Q: What is the target?

A: It is a C-type lectin domain-containing protein from snakes of the group Colubroidea, possibly just one domain of the full protein.

Q: I have its sequence and that of an 83-residue helical minibinder.

The target: AHTANFVSVSKQPSTLSHTDRMLILTNASVACPDSWIGYLGKCFYVSKEERNWSLSLSICSSFNASLAVIDSQKELDFWVEILNPLHYWFGLSREVNQTWKWSNGTESKILFPVRGEGFCAYVNGKGASSTICSMEKYFLCSQPESCRTAG

The starting binder: MSEVAKEIEELARTVSLETLQDAAEEGVEAYKFFGDAYLEELNREFNEVVSEYPGPLTPEQIDAAKMIAFRRLMLKLELASKQ

In silico complex, binder last:
Amino acid sequence: AHTANFVSVSKQPSTLSHTDRMLILTNASVACPDSWIGYLGKCFYVSKEERNWSLSLSICSSFNASLAVIDSQKELDFWVEILNPLHYWFGLSREVNQTWKWSNGTESKILFPVRGEGFCAYVNGKGASSTICSMEKYFLCSQPESCRTAG
Amino acid sequence: MSEVAKEIEELARTVSLETLQDAAEEGVEAYKFFGDAYLEELNREFNEVVSEYPGPLTPEQIDAAKMIAFRRLMLKLELASKQ
Repeated sequence: AHTANFVSVSKQPSTLSHTDRMLILTNASVACPDSWIGYLGKCFYVSKEERNWSLSLSICSSFNASLAVIDSQKELDFWVEILNPLHYWFGLSREVNQTWKWSNGTESKILFPVRGEGFCAYVNGKGASSTICSMEKYFLCSQPESCRTAG
Repeated sequence: MSEVAKEIEELARTVSLETLQDAAEEGVEAYKFFGDAYLEELNREFNEVVSEYPGPLTPEQIDAAKMIAFRRLMLKLELASKQ
């Protein structure tokens, strides 16, 4: 019996040009967009330009993403290693006398220290740090991988 | 004693070398971005903080005053960017 063909498009092809349905497979409901990096159930965009934190958030939003949510020390350590020596904004900010908040509204606990005295968080060679939100840095966007559909 | 003077004393007891080093590194990046105006404002904040303390400061209290000045400037710069 033929499998129900959850990847019906993926089985199309014996020729390479017609099997560019591999692009369709990469667009399956669990795949990340082209050029994005999948890691631990999320898709990440690594910017090539520097922007302030707020504009970075807006750019991520234009991709239907947010500034990156980093859920664990393990995930943070991965990005520290990959991105060093460049500095990248991610999705934590705070108001005066308030705790750090995720830009996507998530209530998740922050499982690593955020160094520094600033109000917007970024990744550097030491982990998570903070500085003045109007400074320009590269930025990291993320979205959940499960939010990907054939689109 | 003023609230600032109390803050100097408390912070002098508690601030770590790592925190001071992080602030110094962050300050270098801020200086690169904002230029000489950053240093001028930082010095102004520092002098104001020190003026609130009655008498000479220990090295640890000087470090605390620097940290307080840095925190004040970080807040001012953040608020200015929001209009």

Where do they meet?

A: The target's site combines strand residues Phe119, Tyr122, Ser130 and Thr131 with loop residues Glu95, Val96, Arg115, Glu117, Gly118, Lys126 and Ile132 through Met135. All structures and binding outcomes here are computed, with no measurements behind them.

The binder's second helix sets Glu18, Asp22 and Glu25 against the target's positively charged Arg115 and Lys126, and reaches along to Met135. Its fourth helix covers the target's Glu117 and a hydrophobic surface that includes Val96, Phe119 and Ile132. Each variant is compared with the reference, the best design so far, which is initially the starting binder.

Q: Should I expect the binder substitution Glu29Ile to boost binding?

A: No, expect a large decline. Glu29, in the second helix, only grazes the target's Met135, and the variant has no reliable bound model. So slight an original contact does not explain the loss.

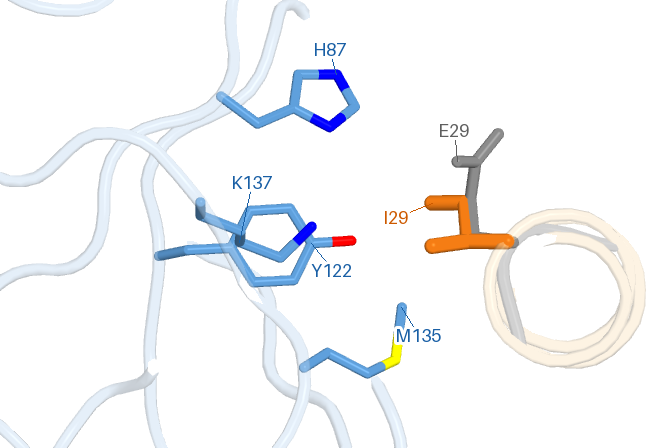
Glu29Ile overlaid on the reference pose, with the old side chain gray, the new one orange, and target residues His87, Tyr122, Met135 and Lys137 blue. These views use one predicted model apiece and draw its polar contacts as dashes; only those that persist from model to model count as bonds in the text.

Q: Is Phe33Gln expected to increase the affinity of the binder for the target?

A: No; a decrease is expected. In the second helix, Phe33 rests against the target's Met135 and Glu136. Glutamine still touches Met135 and hydrogen bonds to the backbone of Ser134 and Glu136, but the binder's neighboring Phe34 loses contact with target Ile132. The new bonds apparently do not repay the lost packing.

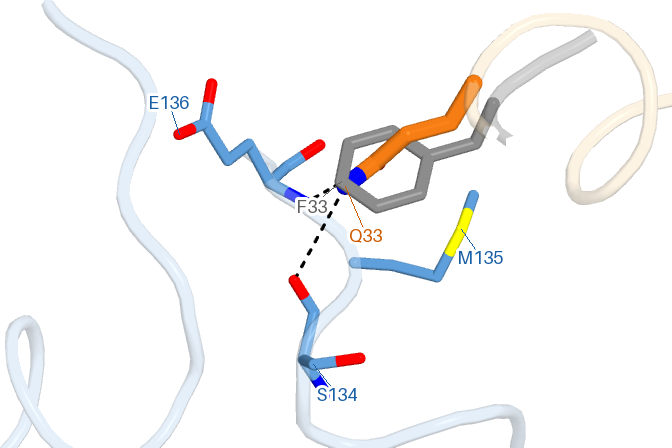
Phe33Gln with target residues Ser134, Met135 and Glu136.

Q: Does Arg71Tyr reduce the binder's affinity for the target?

A: Yes, predicted affinity falls sharply. Arg71, in the fourth helix, lies against the target's Glu117 and forms a salt bridge with it. With tyrosine, the binder cannot be placed with confidence, plausibly because a neutral ring cannot replace that charge pairing.

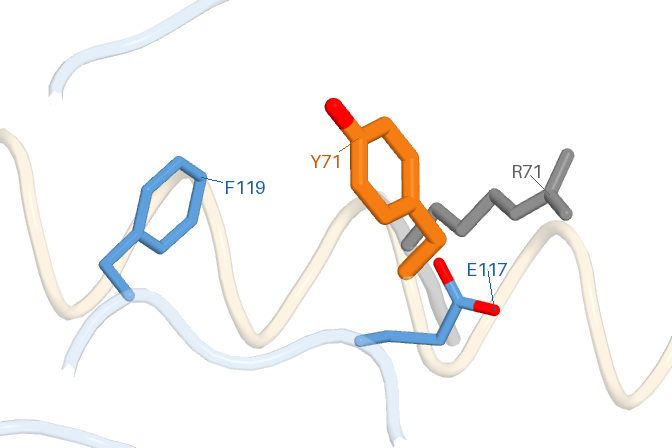
Arg71Tyr with target residues Glu117 and Phe119.

Q: Is binding preserved, improved, or reduced following Glu25Asp, Phe34Tyr and Glu78Met together?

A: Reduced, in the prediction. In the second helix, the shorter Asp25 loses the salt bridge to target Lys126. Tyr34 stays on target Ile132 but trades contact with Met135 for a hydrogen bond to Ser134. In the fourth helix, Met78 keeps target Phe119 and reaches Glu95, but gives up the packing and backbone hydrogen bond with Cys133. No single substitution can take the blame.

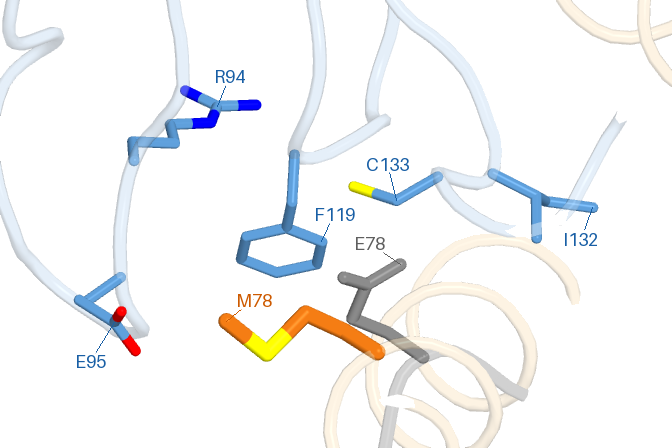
Glu78Met with target residues Arg94, Glu95, Phe119, Ile132 and Cys133.

Q: Should I expect Arg71Met to boost binding?

A: No, expect a steep decline. Methionine is long and flexible like arginine, but it cannot form the salt bridge to target Glu117, and no dependable bound arrangement emerges. This suggests that a long side chain alone is not enough here.

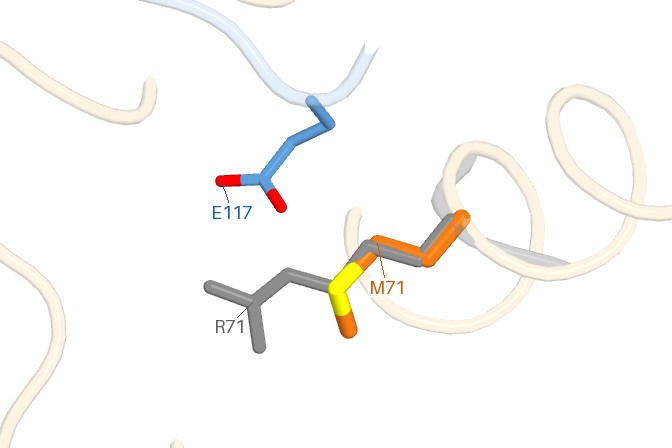
Arg71Met with target residue Glu117.

Q: Is Glu26Arg expected to increase affinity?

A: No; a large decrease is expected. From the second helix, Glu26 sits against target Thr131 and hydrogen bonds to it and to the backbone of Glu117. The variant yields no trustworthy complex. Glutamate accepts hydrogen bonds, whereas arginine is a larger, oppositely charged donor, so it probably cannot serve the same partners.

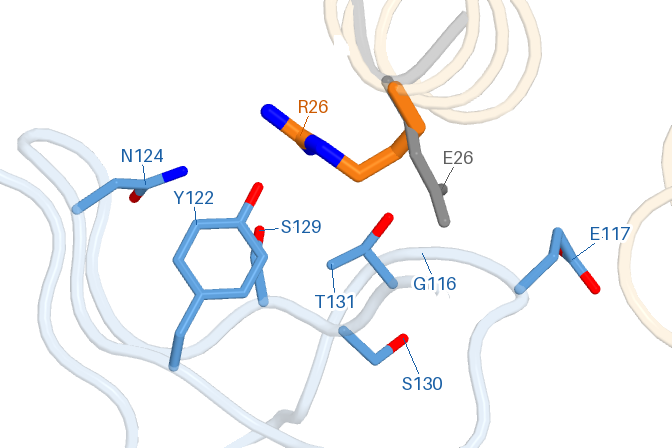
Glu26Arg overlaid on the reference pose, with target residues including Glu117, Tyr122 and Thr131.

Q: Does Asp22Trp reduce the binder's affinity?

A: Yes, modelled affinity decreases. Asp22, in the second helix, forms salt bridges with the target's Arg115 and Lys126. Tryptophan instead lies against these residues and Ser129, while the binder's Glu26 loses its hydrogen bond to target Thr131. Broad packing seems a poor exchange for charge pairing at this basic patch.

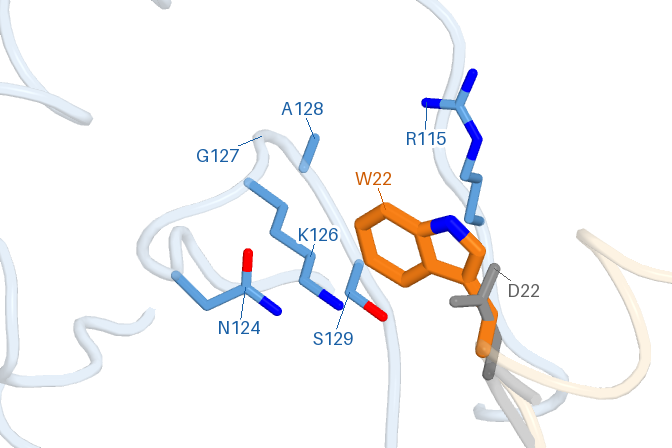
Asp22Trp with target residues including Arg115, Lys126 and Ser129.

Q: Is binding preserved, improved, or reduced following Ala30Leu?

A: Improved, by prediction, so this variant becomes the reference. Ala30, in the second helix, scarcely reaches the target's Ile132 and Met135, whereas leucine settles against Met135. The binder's Met74 also gains contact with target Glu117. In exchange, binder Phe33 leaves target Glu136, and binder Phe34 leaves target Ile132 and Met135. Filling the space beside a nonpolar methionine may outweigh those losses.

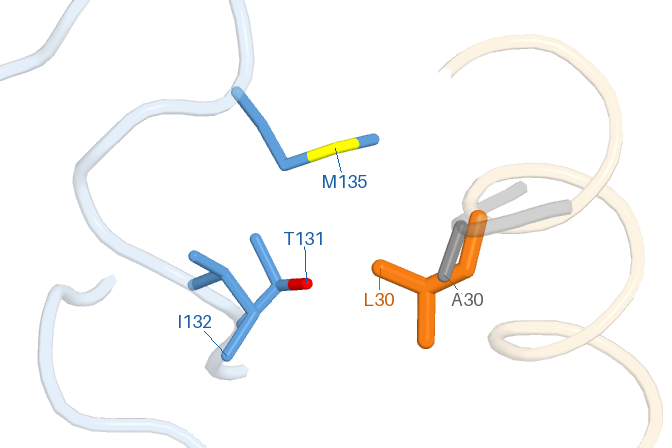
Ala30Leu with target residues Thr131, Ile132 and Met135.

Q: With Leu30 carried forward, should I expect Asp22Gln to boost binding?

A: No, expect a large decline. Glutamine touches the target's Arg115 and hydrogen bonds to Ser129, but the salt bridges to Arg115 and Lys126 are gone. As with tryptophan, the likely problem is the missing negative charge.

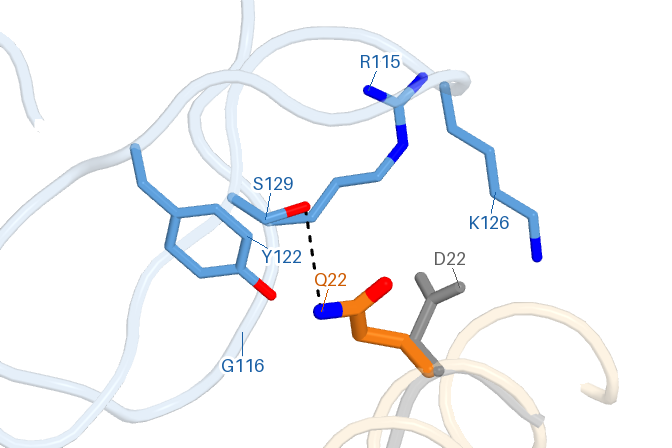
Asp22Gln with target residues including Arg115, Lys126 and Ser129.

Q: Is Phe70Arg expected to increase affinity?

A: No; a decrease is expected. Phe70, in the fourth helix, leans on target Glu117. Arginine might look like a natural partner for that acid, yet it makes no lasting target contact, and the binder's Met67 loses its contact with Glu117 too. An opposite charge presumably helps only if it is positioned to pair.

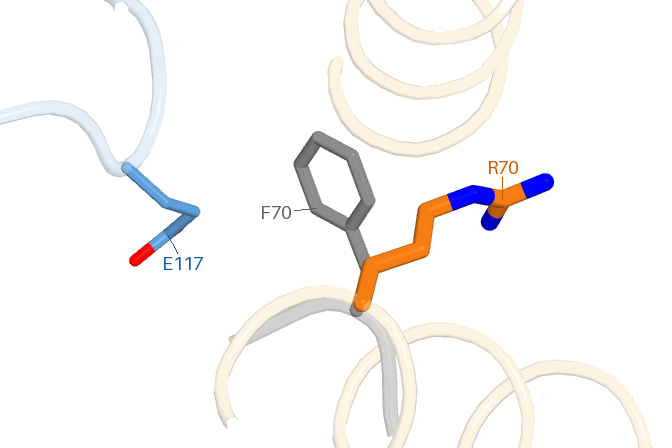
Phe70Arg with target residue Glu117.

Q: Does combining Phe33Gln, Tyr53Glu and Arg71Lys reduce affinity?

A: Yes, computed affinity decreases. Gln33 keeps the contact with target Met135, and binder position 53, in a loop, has no stable target contact before or after. Lys71 touches target Glu117 but, though positive, forms no salt bridge. Binder Met67 also loses Glu117, while binder Phe34 regains target Ile132. The missing bridge fits the other results at position 71, but this variant does not isolate it.

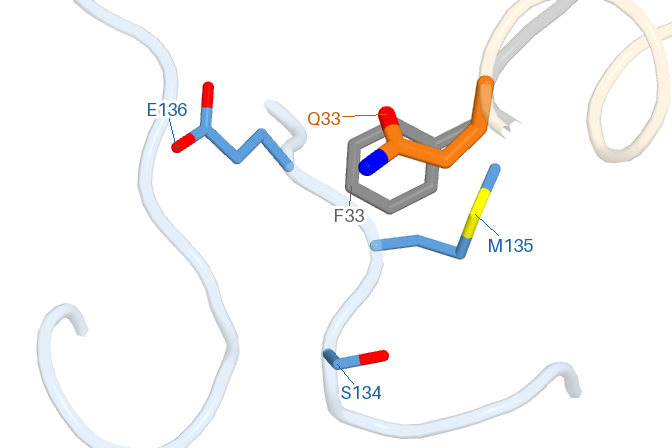
Phe33Gln with target residues Ser134, Met135 and Glu136.

Q: Is binding preserved, improved, or reduced following Glu78Asp?

A: Reduced, according to the prediction. Glu78 lies against the target's Phe119 and Cys133 and hydrogen bonds to the Cys133 backbone. Aspartate retains only the Phe119 contact. It has the same charge but is one carbon shorter, so reach appears to matter.

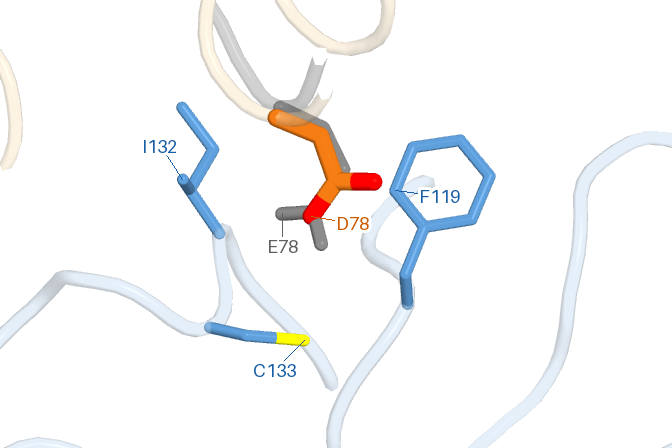
Glu78Asp with target residues Phe119, Ile132 and Cys133.

Q: Should I expect Leu75Phe to boost binding?

A: No, expect a decline. At this fourth-helix position, both leucine and phenylalanine rest on the target's Val96. The larger ring gains no new partner, and the contacts do not explain why it fares worse.

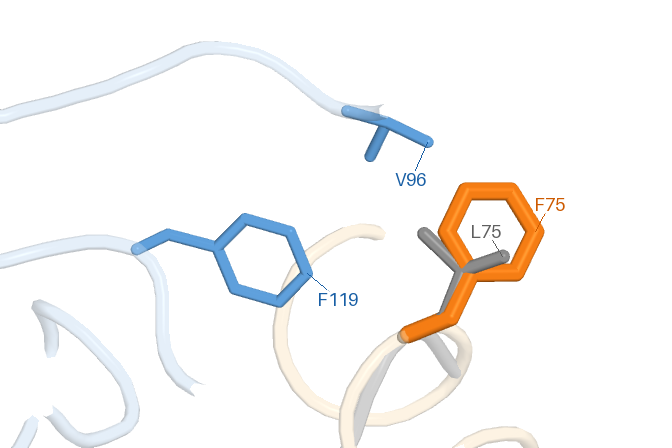
Leu75Phe with target residues Val96 and Phe119.

Q: Is Lys82Gln expected to increase affinity?

A: No; essentially no change is expected, and the reference keeps Lys82. This lysine, near the end of the fourth helix, forms a salt bridge with target Glu95, while glutamine finds no consistent partner. The bridge seems to contribute little, perhaps because water competes well for charges at the edge of an interface.

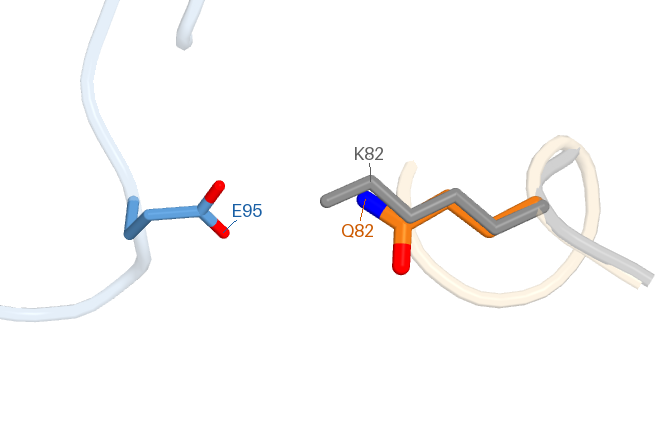
Lys82Gln with target residue Glu95.

Q: Does combining Glu3Arg, Asp22Glu and Phe33Gln reduce affinity?

A: Yes, predicted affinity drops greatly, and the binder sits differently on the target. Position 3, in its first helix, stays off the interface, and Gln33 keeps the contact with target Met135. Glu22 retains the salt bridge to target Arg115 but loses the one to Lys126. Aspartate's length may suit that pair better, though the accompanying substitutions and altered pose leave the cause uncertain.

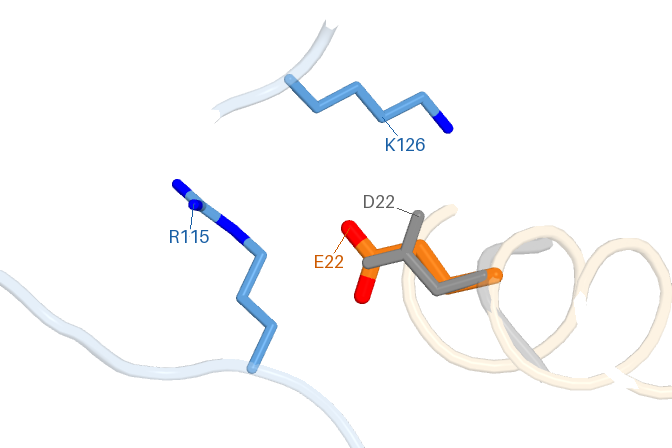
Asp22Glu with target residues Arg115 and Lys126, the reference binder overlaid on the variant's pose.

Q: Is binding preserved, improved, or reduced following Arg71Tyr, now that the binder carries Leu30?

A: Greatly reduced, in the prediction. This time tyrosine can be placed against target Glu117, but the salt bridge is absent and the binder's Met67 loses its contact there. Merely touching Glu117 appears insufficient.

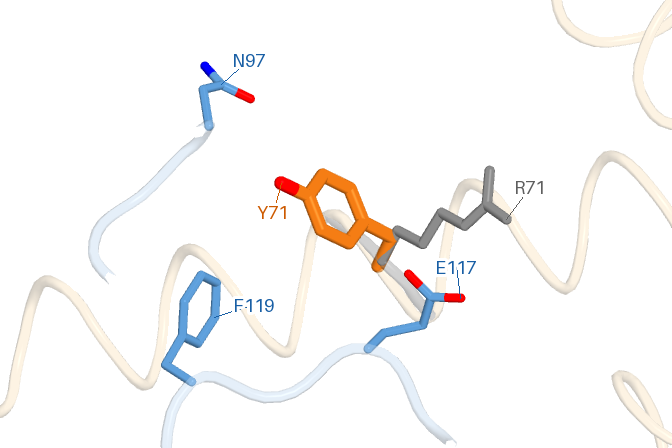
Arg71Tyr with target residues Asn97, Glu117 and Phe119.

Q: Should I expect Glu78Trp to boost binding?

A: No, expect a severe decline. Glutamate fits against the target's Phe119 and Cys133, whereas tryptophan leaves the binder without a convincing placement. Its bulky ring may not fit, and it cannot accept a backbone hydrogen bond as glutamate can.

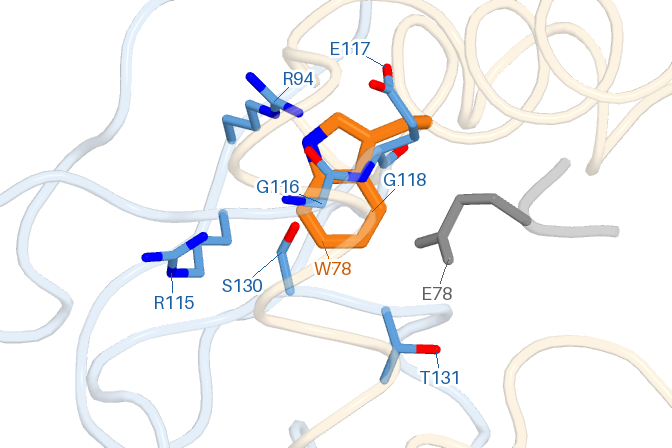
Glu78Trp overlaid on the reference pose, with target residues including Arg94, Glu117, Gly118 and Thr131.

Q: Are Phe33Arg, Asn43Asp and Met74Ile together expected to increase affinity?

A: Yes, a large increase is expected, and all three join Leu30 in the new reference. Arg33 keeps the contact with target Met135 and adds packing against Ser134, with hydrogen bonds to its side chain and backbone. In the fourth helix, Ile74 keeps target Glu117 and Ile132 while exchanging Thr131 for Phe119. Position 43, in the third helix, has no stable target contact in either form. Binder Phe34 also returns to target Ile132.

Arginine's hydrogen bond donors plausibly suit the serine, and isoleucine's branched, nonpolar shape may suit the aromatic ring, but the credit cannot be divided among the three substitutions.

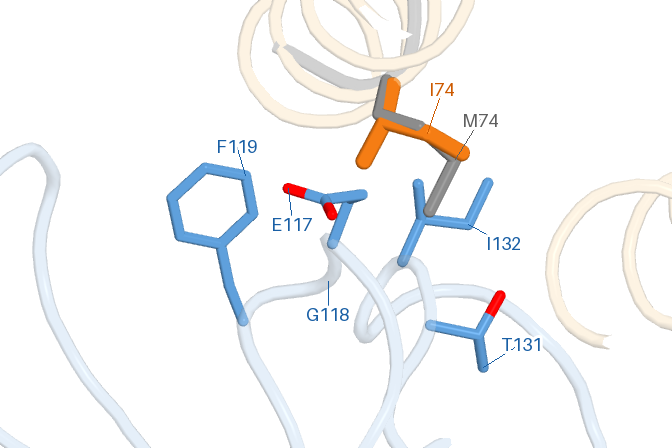
Met74Ile with target residues Glu117, Gly118, Phe119, Thr131 and Ile132.

Q: Does Phe34Asn reduce the binder's affinity?

A: Yes, modelled affinity falls steeply, so Phe34 stays. Its ring covers target Ile132, and with asparagine no reliable complex is predicted. A small polar side chain is probably a poor cover for that hydrophobic surface.

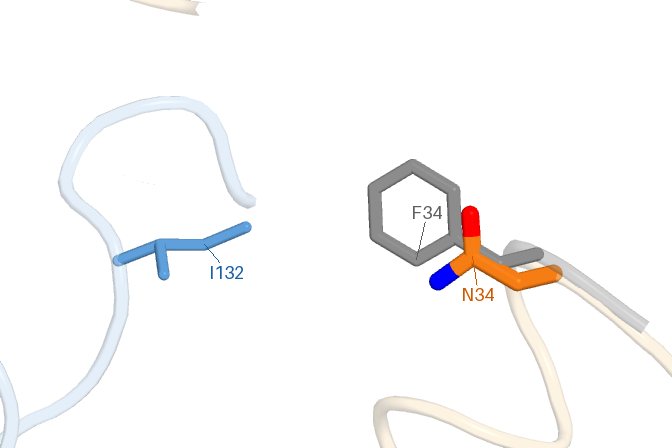
Phe34Asn overlaid on the reference pose, with target residue Ile132.

Q: Which design comes out best overall?

A: The one carrying Ala30Leu, Phe33Arg, Asn43Asp and Met74Ile. It is predicted to bind far better than the starting binder, and its interface is modelled with confidence.

Its sequence: MSEVAKEIEELARTVSLETLQDAAEEGVELYKRFGDAYLEELDREFNEVVSEYPGPLTPEQIDAAKMIAFRRLILKLELASKQ

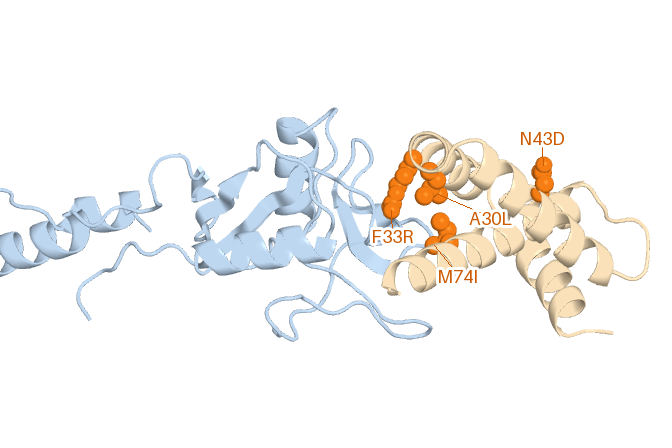
The whole final complex, with the target pale blue, the binder pale orange, and side chains that differ from the start as orange spheres.

Q: What does this target want from a binder?

A: The predictions favor precisely placed charges and hydrogen bonds. On the binder, Asp22 pairs with the target's Arg115 and Lys126, and Arg71 pairs with the target's Glu117. Binder Glu26 hydrogen bonds to target Tyr122 and Thr131 in the final model, and binder Glu78 has the length to reach the target's Cys133 backbone. The binder's Glu18 and Glu25 also form salt bridges, though neither is varied alone, while the bridge from Lys82 appears dispensable.

They also favor nonpolar cover for the target's Val96, Phe119, Ile132 and Met135, supplied by the binder's Leu30, Phe34, Ile74, Leu75 and Leu77, with its Met67 and Phe70 against target Glu117. Leu30 improves predicted binding on its own, whereas Ile74 and the hydrogen-bonding Arg33 are supported only as a set with Asp43.

The predictions argue against neutralizing binder positions 22 or 71, reversing the charge at 26, shortening or enlarging Glu78, and putting isoleucine at 29, glutamine at 33, asparagine at 34, arginine at 70 or phenylalanine at 75. They favor side chains that match both the chemistry of their target partner and the distance to it.